# Stepwise changes to a nanobody against an NRPS peptidyl-carrier protein

The target is an NRPS peptidyl-carrier protein from Actinomycetes.

Target sequence: MTDQSRADRTTVVAVVEEIWRDVLDVPSGYEDATFIELNGQSITAVLIVNRIEEELGVVVDIGELFEDPRLDQFIEHVARLSRESLADR

Starting nanobody sequence, numbered sequentially rather than by an antibody scheme: QVQLVETGGGLVQPGGSLKLSCAASGSISSFRSVGWYRQAPGKQRELVATMYEGMIISSEDSVKGRFTISRDNAKNTVYLQMNSLKPEDTAVYYCNAITEDYPPVRYWGQGTQVTVSS

Co-folded model of the target and the binder:
């Protein structure tokens, strides 16, 4: 079994992408859109990070979403947090 | 570490009011966010309201005009004023905080029971 609080990058990519697409209702052809371009709002930012914590055990500051990332940029932030949380143990 | 202690829960009739308090062991001015979640029987924990760096974020389903989050930095306490309570508001209410540390760390209180009985 993997560490309960941490996940490898493949898992991070899959889970974050699923959550992002679900919460932001991503339309076909908008794979490179940013959080704001997808009509991201403060409540959707909370929903995204709450689900990430529930599924990956990674605490994410919603300010990362307010910096208006693309999905790939956001995934990199989450993956880095996952690795750094493990290192801080 | 940070400890959060909720008080103010109890039994109340529909239409009544309660004010929940969350006392923190660390300075609440050092928290990036602090707020309230709730969990009803058989349901997932859900956001009620949180203060993120001065911005209030509230769930539409739980707080439209009835619940108000506030804080008193001098008393190191966060409040949830709940008015016009309904049986659907019955839940354990949890205080929650995220520190400004990197990586961020989330702390939960033990919860306080709110029961709205018809």
């Amino acid at each position: 079994m993997t560490d309960q609080s941490r996940a490898d990058r493949t898992t991070v990519v899959a889970v974050v992408e699923e959550i992002w697409r679900d919460v932001l209702d991503v339309p076909s052809g908008y794979e490179d859109a940013t959080f704001i371009e997808l009509n991201g709002q403060s409540i959707t930012a909370v929903l995204i990070v709450n689900r990430i914590e529930e599924e990956l055990g990674v605490v994410v500051d919603i300010g990362e979403l307010f910096e208006d990332p693309r999905l790939d940029q956001f995934i990199e932030h989450v993956a880095r947090l996952s690795r750094e949380s493990l290192a801080d143990r | 570490q940070v400890q959060l202690v909720e008080t103010g829960g109890g039994l109340v009739q529909p239409g009544g009011s309660l004010k929940l308090s969350c006392a923190a062991s660390g300075s609440i001015s050092s928290f990036r966010s602090v707020g309230w979640y709730r969990q009803a029987p058989g349901k997932q924990r859900e956001l009620v309201a949180t203060m993120y760096e001065g911005m209030i974020i509230s769930s539409e389903d739980s707080v439209k005009g009835r619940f108000t989050i506030s804080r008193d930095n001098a008393k190191n306490t966060v409040y949830l004023q709940m008015n016009s309570l309904k049986p659907e508001d019955t839940a354990v209410y949890y205080c929650n905080a995220i520190t400004e540390d990197y990586p961020p760390v989330r702390y939960w209180g033990q919860g306080t029971q709110v029961t709205v009985s018809s």

All structures and outcomes here are computed predictions that have not been tested by experiment.

1. The first mutant is I98V, and its predicted effect is favorable for binding. Binder position 98 lies in CDR3, where isoleucine only grazes target V59, and valine does the same. Valine keeps the branched, hydrophobic character with one carbon fewer, so it may fit more easily, but the contacts do not explain the gain. This mutant becomes the parent, the best design so far, on which further changes are made and judged.

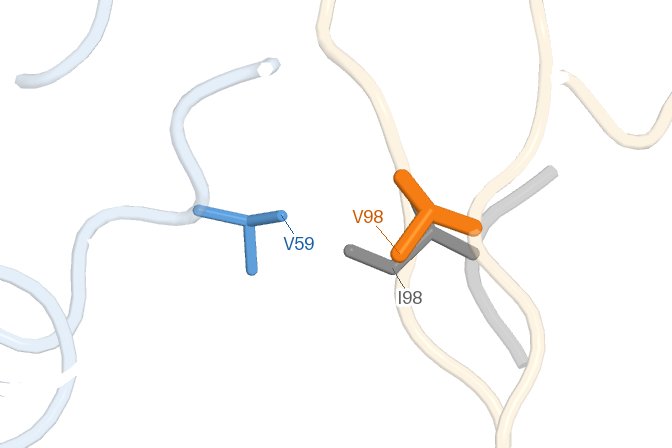
I98V beside target V59, with the old side chain in gray, the new one in orange and the target in blue. Here and below, any dashes link polar atoms that lie close in one sampled model; the text goes by what most predictions agree on, which may be fewer bonds.

2. In this model, Y52K+S58G appears to leave the binder far worse at binding the target. Both positions are in CDR2. The parent's Y52 rests against target D61, I62 and F66 and hydrogen-bonds to D61 and the backbone of G63, while S58 merely brushes target I43. The mutant cannot be placed reliably on the target. A flexible lysine is plausibly a poor substitute for the broad tyrosine ring, though glycine could also loosen the backbone. The parent stays.

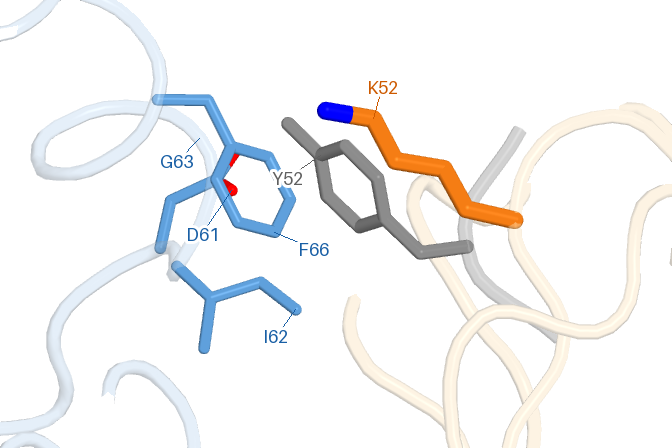
Y52K laid onto the parent's pose, with target D61, I62, G63 and F66.

3. Taken as a pair, Y52L+I57H appears to disfavor predicted binding strongly. Leucine removes the ring and hydroxyl of binder Y52, while histidine puts a polar ring where I57, also in CDR2, lies against target S42, I43 and V46. No dependable arrangement of the complex emerges. Either change could spoil the fit to this largely hydrophobic surface, and neither is kept.

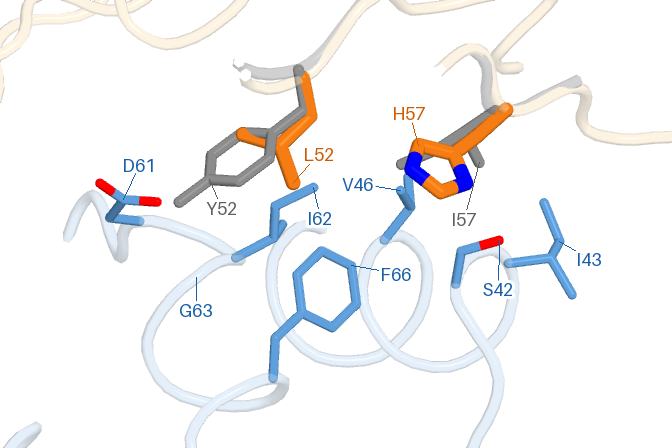
Y52L+I57H laid onto the parent's pose, with target S42, I43, V46, D61, I62, G63 and F66.

4. Here Y102P is examined, and predicted binding is greatly diminished by it. In the parent's CDR3, Y102 leans on target L81 and E84, both in a helix, and hydrogen-bonds to E84. With proline, the binder's position on the target becomes uncertain. Proline removes the hydroxyl and restricts the backbone, which may not suit the way this parent sits on the target. The change is dropped.

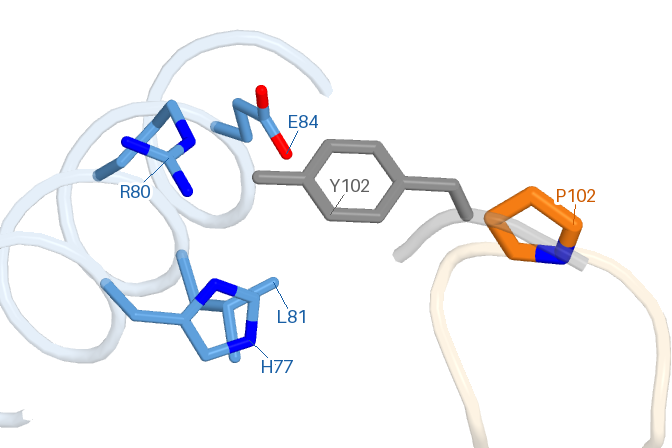
Y102P with target H77, R80, L81 and E84.

5. For V98I+Y102P, the predicted effect is strongly unfavorable for binding. This mutant restores the starting isoleucine near target V59 and again gives up the tyrosine's contacts with target L81 and E84. It too has no trustworthy placement, so the extra carbon at binder position 98 does not rescue the proline. The parent keeps V98 and Y102.

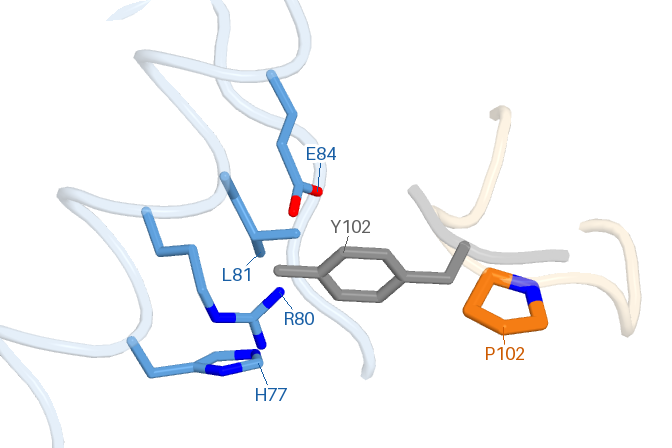
The Y102P change of V98I+Y102P, with target H77, R80, L81 and E84.

6. In this model, Y102L appears to leave the binder worse at binding the target. Leucine might seem a natural partner for target L81, yet it makes no lasting contact, whereas tyrosine reaches both L81 and E84. Hydrophobic character alone is apparently not enough at this point in CDR3, and the parent is retained.

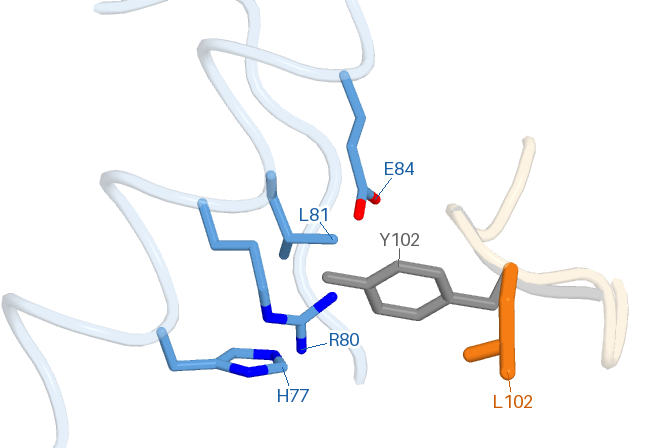
Y102L with target H77, R80, L81 and E84.

7. Taken on its own, R32F appears to disfavor predicted binding sharply. Binder R32, in CDR1, lies against D61 in a target loop and forms a salt bridge with it. The mutant has no reliable docked position. A likely reason is that phenylalanine brings a bulky nonpolar ring up to a carboxylate while offering it no hydrogen bond. The change is discarded.

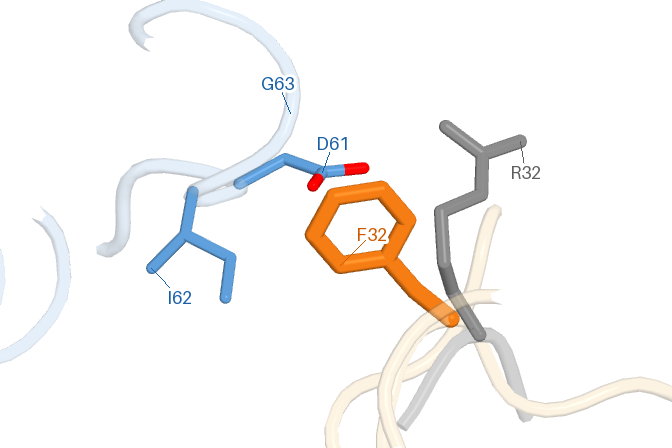
R32F laid onto the parent's pose, with target D61, I62 and G63.

8. Here R32K+P104A is examined, and modelled binding is greatly diminished. Lysine keeps the positive charge facing target D61 but lacks arginine's flat array of hydrogen-bond donors. In CDR3, alanine replaces a proline that sits against target V59 and probably stiffens the loop. The complex is too uncertain to read new contacts from, and the loss cannot be assigned to either change. Both are dropped.

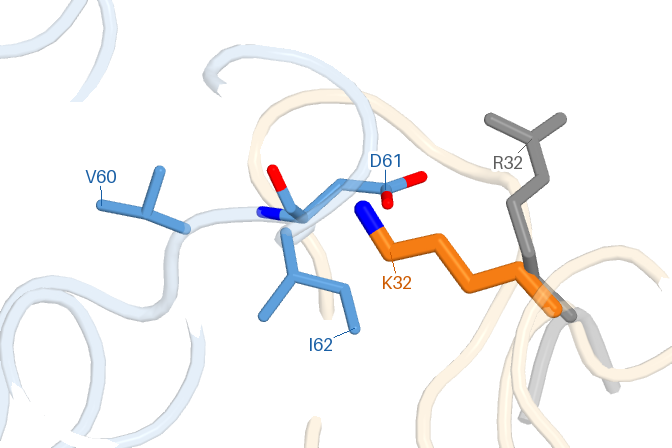
R32K laid onto the parent's pose, with target V60, D61 and I62.

9. The next mutant is S59Y, with a predicted effect that is strongly unfavorable for binding. Binder S59, in CDR2, makes only glancing contact with target I43, and with tyrosine there the binder finds no convincing placement. The large ring may simply lack room, since a light contact need not mean there is space to fill. The parent stays.

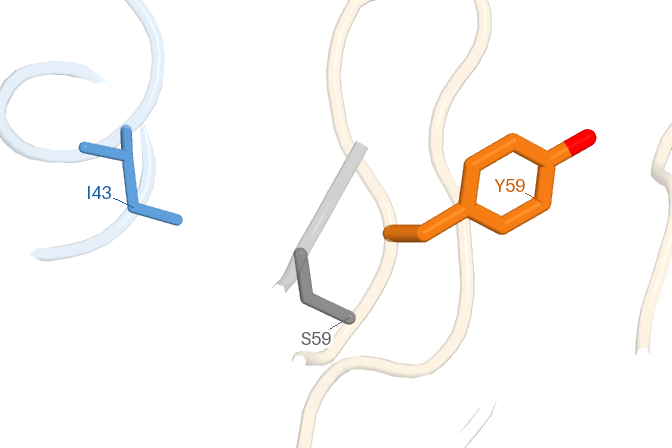
S59Y with target I43.

10. In this model, P103M appears to leave the binder worse at binding the target. The CDR3 proline only skims target L81, E84 and S85, whereas methionine settles against all three. However, the neighboring binder residue Y102 loses its contact with target L81. The closer packing may come at the cost of a loop shape that proline supports, and P103 is kept.

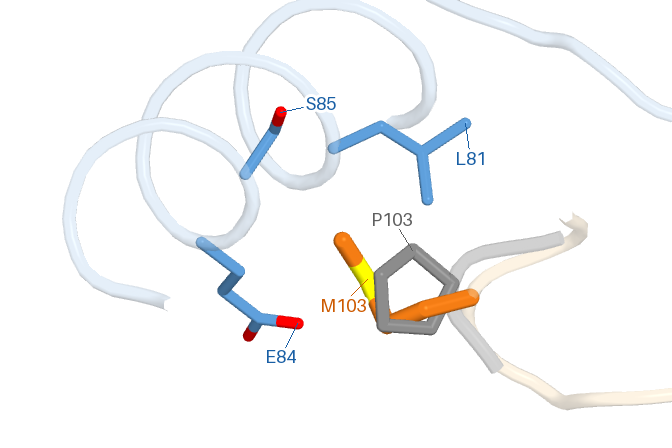
P103M with target L81, E84 and S85.

11. Taken together, the changes in I57L+P104G appear to disfavor predicted binding heavily. Leucine shifts the branch point of the side chain that meets target S42, I43 and V46, and glycine removes the ring that meets target V59. The resulting complex is poorly defined. Both mutants that replace binder P104 fare badly, which hints that its rigidity matters, but each carries a second change. The parent is unchanged.

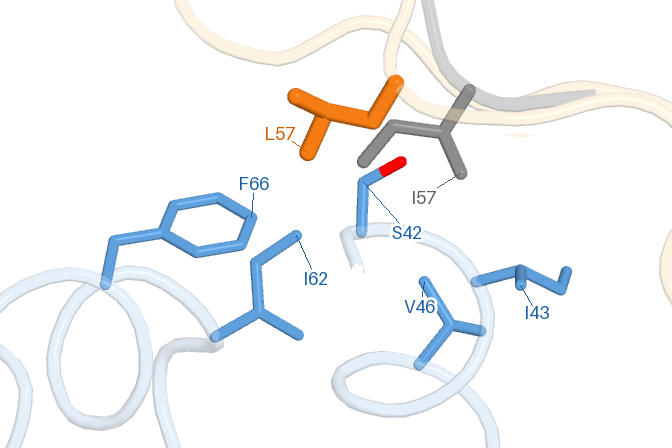
I57L laid onto the parent's pose, with target S42, I43, V46, I62 and F66.

12. Here Y102H is examined, and predicted binding is essentially unaffected by it. Histidine holds no persistent contact with the target, so the tyrosine's packing against target L81 and E84 and its hydrogen bond to E84 seem dispensable. Leucine loses the same interactions and does worse, a difference the contacts do not explain. With no clear gain, the parent keeps Y102.

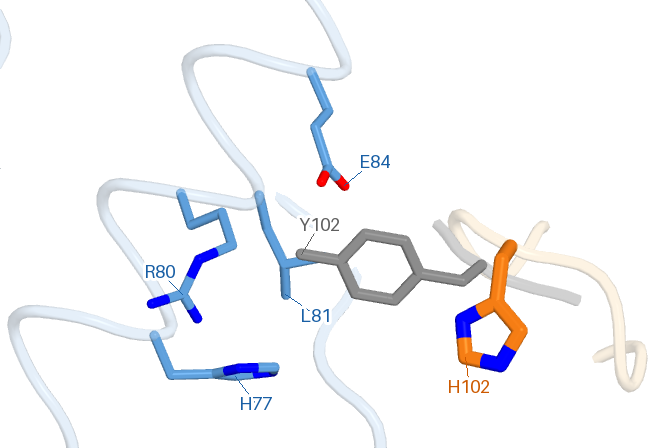
Y102H with target H77, R80, L81 and E84.

13. For R32S, the predicted effect is favorable for binding. The salt bridge from CDR1 to target D61 gives way to a hydrogen bond from serine. Binder Y52 also loses its packing against D61 and its hydrogen bonds to D61 and the backbone of target G63, so the gain comes despite lost contacts. Set beside R32F, this suggests that D61 is well served by a compact hydrogen-bond donor and does not need a positive charge here. The new parent carries R32S+I98V.

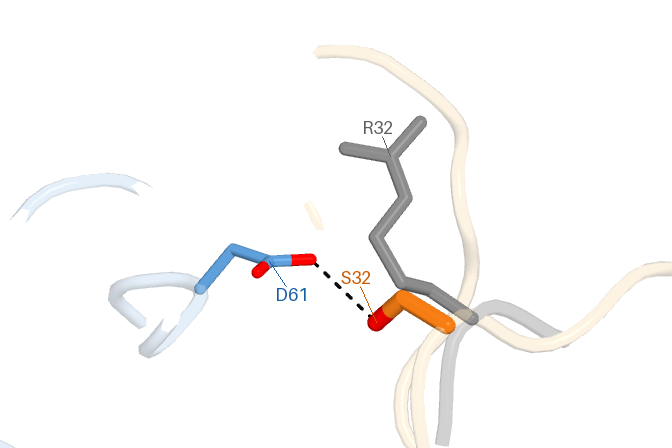
R32S with target D61.

14. In this model, E53K+Y102P appears to leave the binder better at binding the target. Binder E53, in CDR2, has no stable contact, while the lysine replacing it just reaches target E67. P102 rests against target E84, without the tyrosine's hydrogen bond or its contact with L81. The whole binder shifts: its S33 now hydrogen-bonds to target D61 through both backbone and side chain, and its framework L47 meets target I62. In exchange, binder Y37 loses its hydrogen bond to target N50, and binder Y52 leaves target I62 and F66. Why is proline acceptable now, after mutants 4 and 5? Lysine may suit this acidic face of the target, or the small S32 may permit the shift, but these mutants do not separate the possibilities. Both changes join the parent.

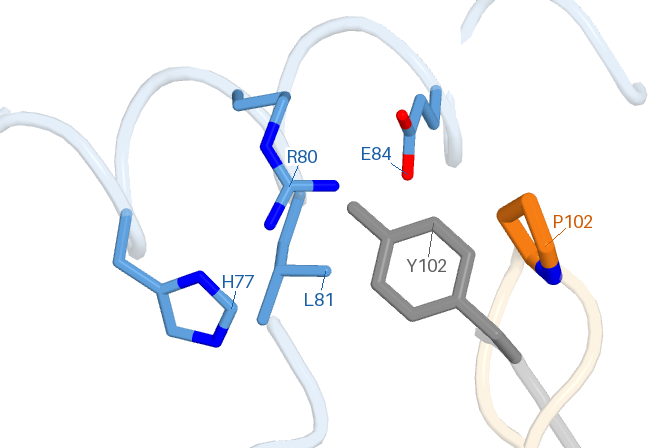
The Y102P change of E53K+Y102P, with target H77, R80, L81 and E84.

15. Taken on its own, V98A appears to disfavor predicted binding strongly. In the shifted parent, binder V98 presses against target D61, a contact alanine does not sustain. The binder moves again, losing the hydrogen bonds from S33 to target D61. Its L47 trades target I62 for V46, and its Y37 returns to target N50, much as in the starting design. Valine's bulk probably helps hold the newer arrangement around D61, and it stays.

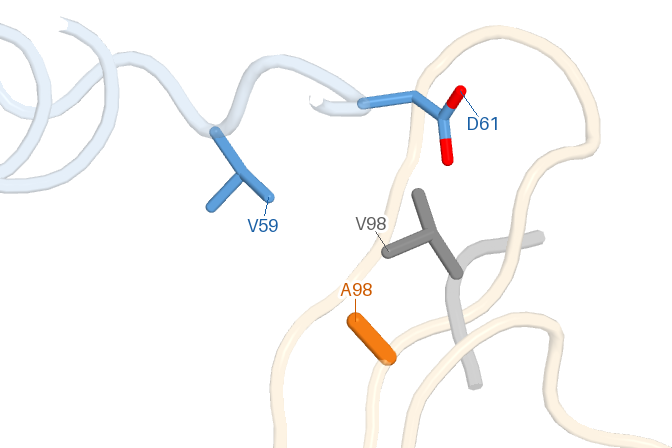
V98A with target V59 and D61.

16. Here S33K is examined, and computed binding is greatly diminished by it. Binder S33, in CDR1, holds target D61 through its backbone and its hydroxyl. Lysine offers a complementary charge, yet the mutant cannot be docked with any certainty. The long side chain probably does not fit where serine approaches so closely. The parent keeps S33.

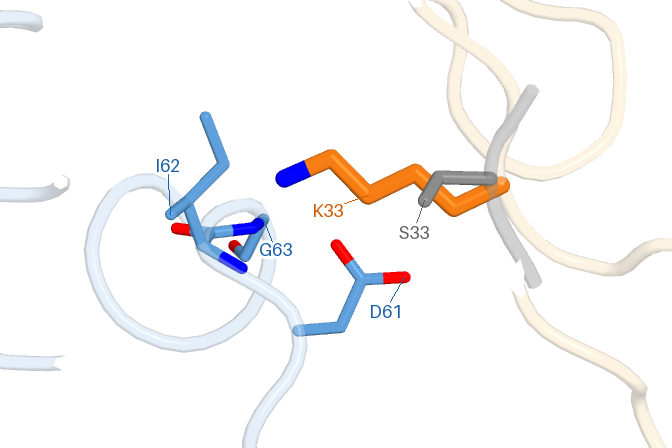
S33K laid onto the parent's pose, with target D61, I62 and G63.

17. For Y52F+V98A, the predicted effect is strongly unfavorable for binding. Phenylalanine preserves the tyrosine's packing against target D61, G63, E64 and E67 but cannot make its hydrogen bonds to E64 and E67. A98 scarcely reaches D61, and binder P103 loses contact with target S85. New interactions fail to compensate: binder K53 forms a salt bridge with target E64, and binder E100 lies against D61 and hydrogen-bonds to its backbone. Since V98A alone is already very costly, this mutant cannot show what the hydroxyl is worth. Neither change is kept.

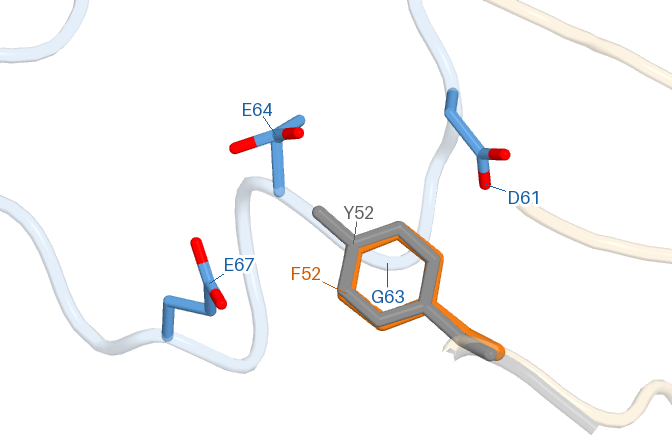
Y52F with target D61, G63, E64 and E67.

18. In this model, T50V+S58G appears to leave the binder no better or worse at binding the target. Both CDR2 positions go from marginal to definite contact, with V50 nestling against target I62 and the backbone of G58 hydrogen-bonding to target S42. Glycine's added flexibility might offset these gains, but the contacts alone do not account for the even result. The parent stays.

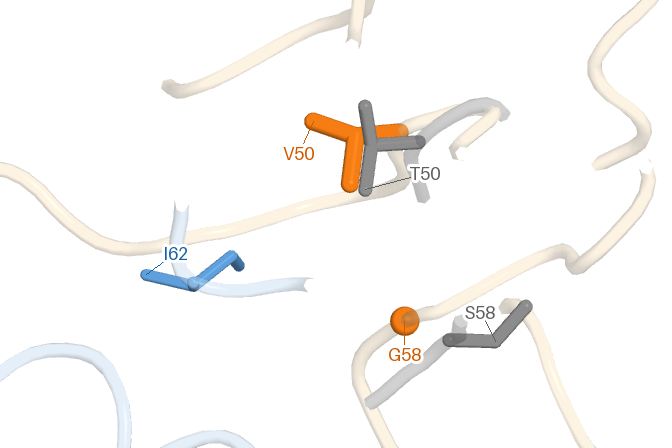
T50V+S58G with target I62.

19. Taken on its own, R106G appears to disfavor predicted binding severely. Binder R106, in CDR3, forms a salt bridge with target E53, lies along target V59 and hydrogen-bonds to the backbone of target V60. Glycine has no side chain for these jobs, and the mutant has no dependable placement. Arginine probably acts as an anchor through both its charged tip and its long stem, and it is retained.

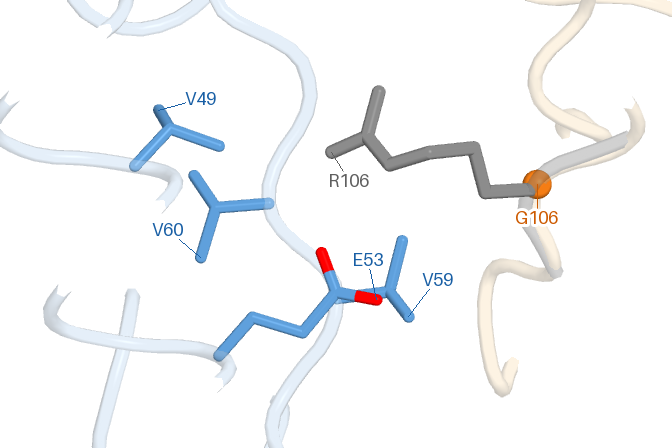
R106G laid onto the parent's pose, with target V49, E53, V59 and V60.

The best design overall is mutant 14, which carries R32S+E53K+I98V+Y102P. It is predicted to bind far better than the starting nanobody, and its interface is modelled with confidence.

Final sequence: QVQLVETGGGLVQPGGSLKLSCAASGSISSFSSVGWYRQAPGKQRELVATMYKGMIISSEDSVKGRFTISRDNAKNTVYLQMNSLKPEDTAVYYCNAVTEDPPPVRYWGQGTQVTVSS

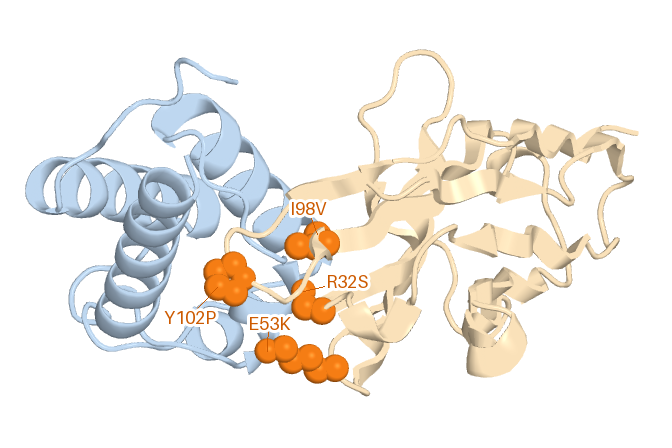
The whole final complex, with the target in pale blue, the binder in pale orange and the side chains that differ from the start as orange spheres.

The predictions favor a binder organized around target D61. Small hydrogen-bond donors suit binder positions 32 and 33, with serine at both. Valine suits position 98, where it does better than isoleucine in the starting arrangement and far better than alanine in the shifted one. Tyrosine at 52 spreads over target D61, G63, E64 and E67 and hydrogen-bonds to the two glutamates, although its replacements are only tested alongside other changes. Lysine at binder position 53 is compatible with this acidic face, but its own contribution is unknown.

Around that center, the favored design supplies hydrophobic side chains, with binder L47 against target I62 and binder M55 and I57 against target F66. In CDR3, it keeps arginine at 106 to engage target E53, V59 and V60. Prolines at 102, 103 and 104 cover target V59 and the helical residues L81, E84, S85 and D88, though proline at 102 does well only in the design that also has S32 and K53.

The predictions argue against a bulky nonpolar ring at binder position 32, a long side chain such as lysine at 33, tyrosine at 59, leucine at 102 and methionine at 103, and against trimming V98 or R106. They also favor judging each change in the context of its parent, because added contacts do not reliably improve predicted binding, and a change that fails in one background can be part of an improvement in another.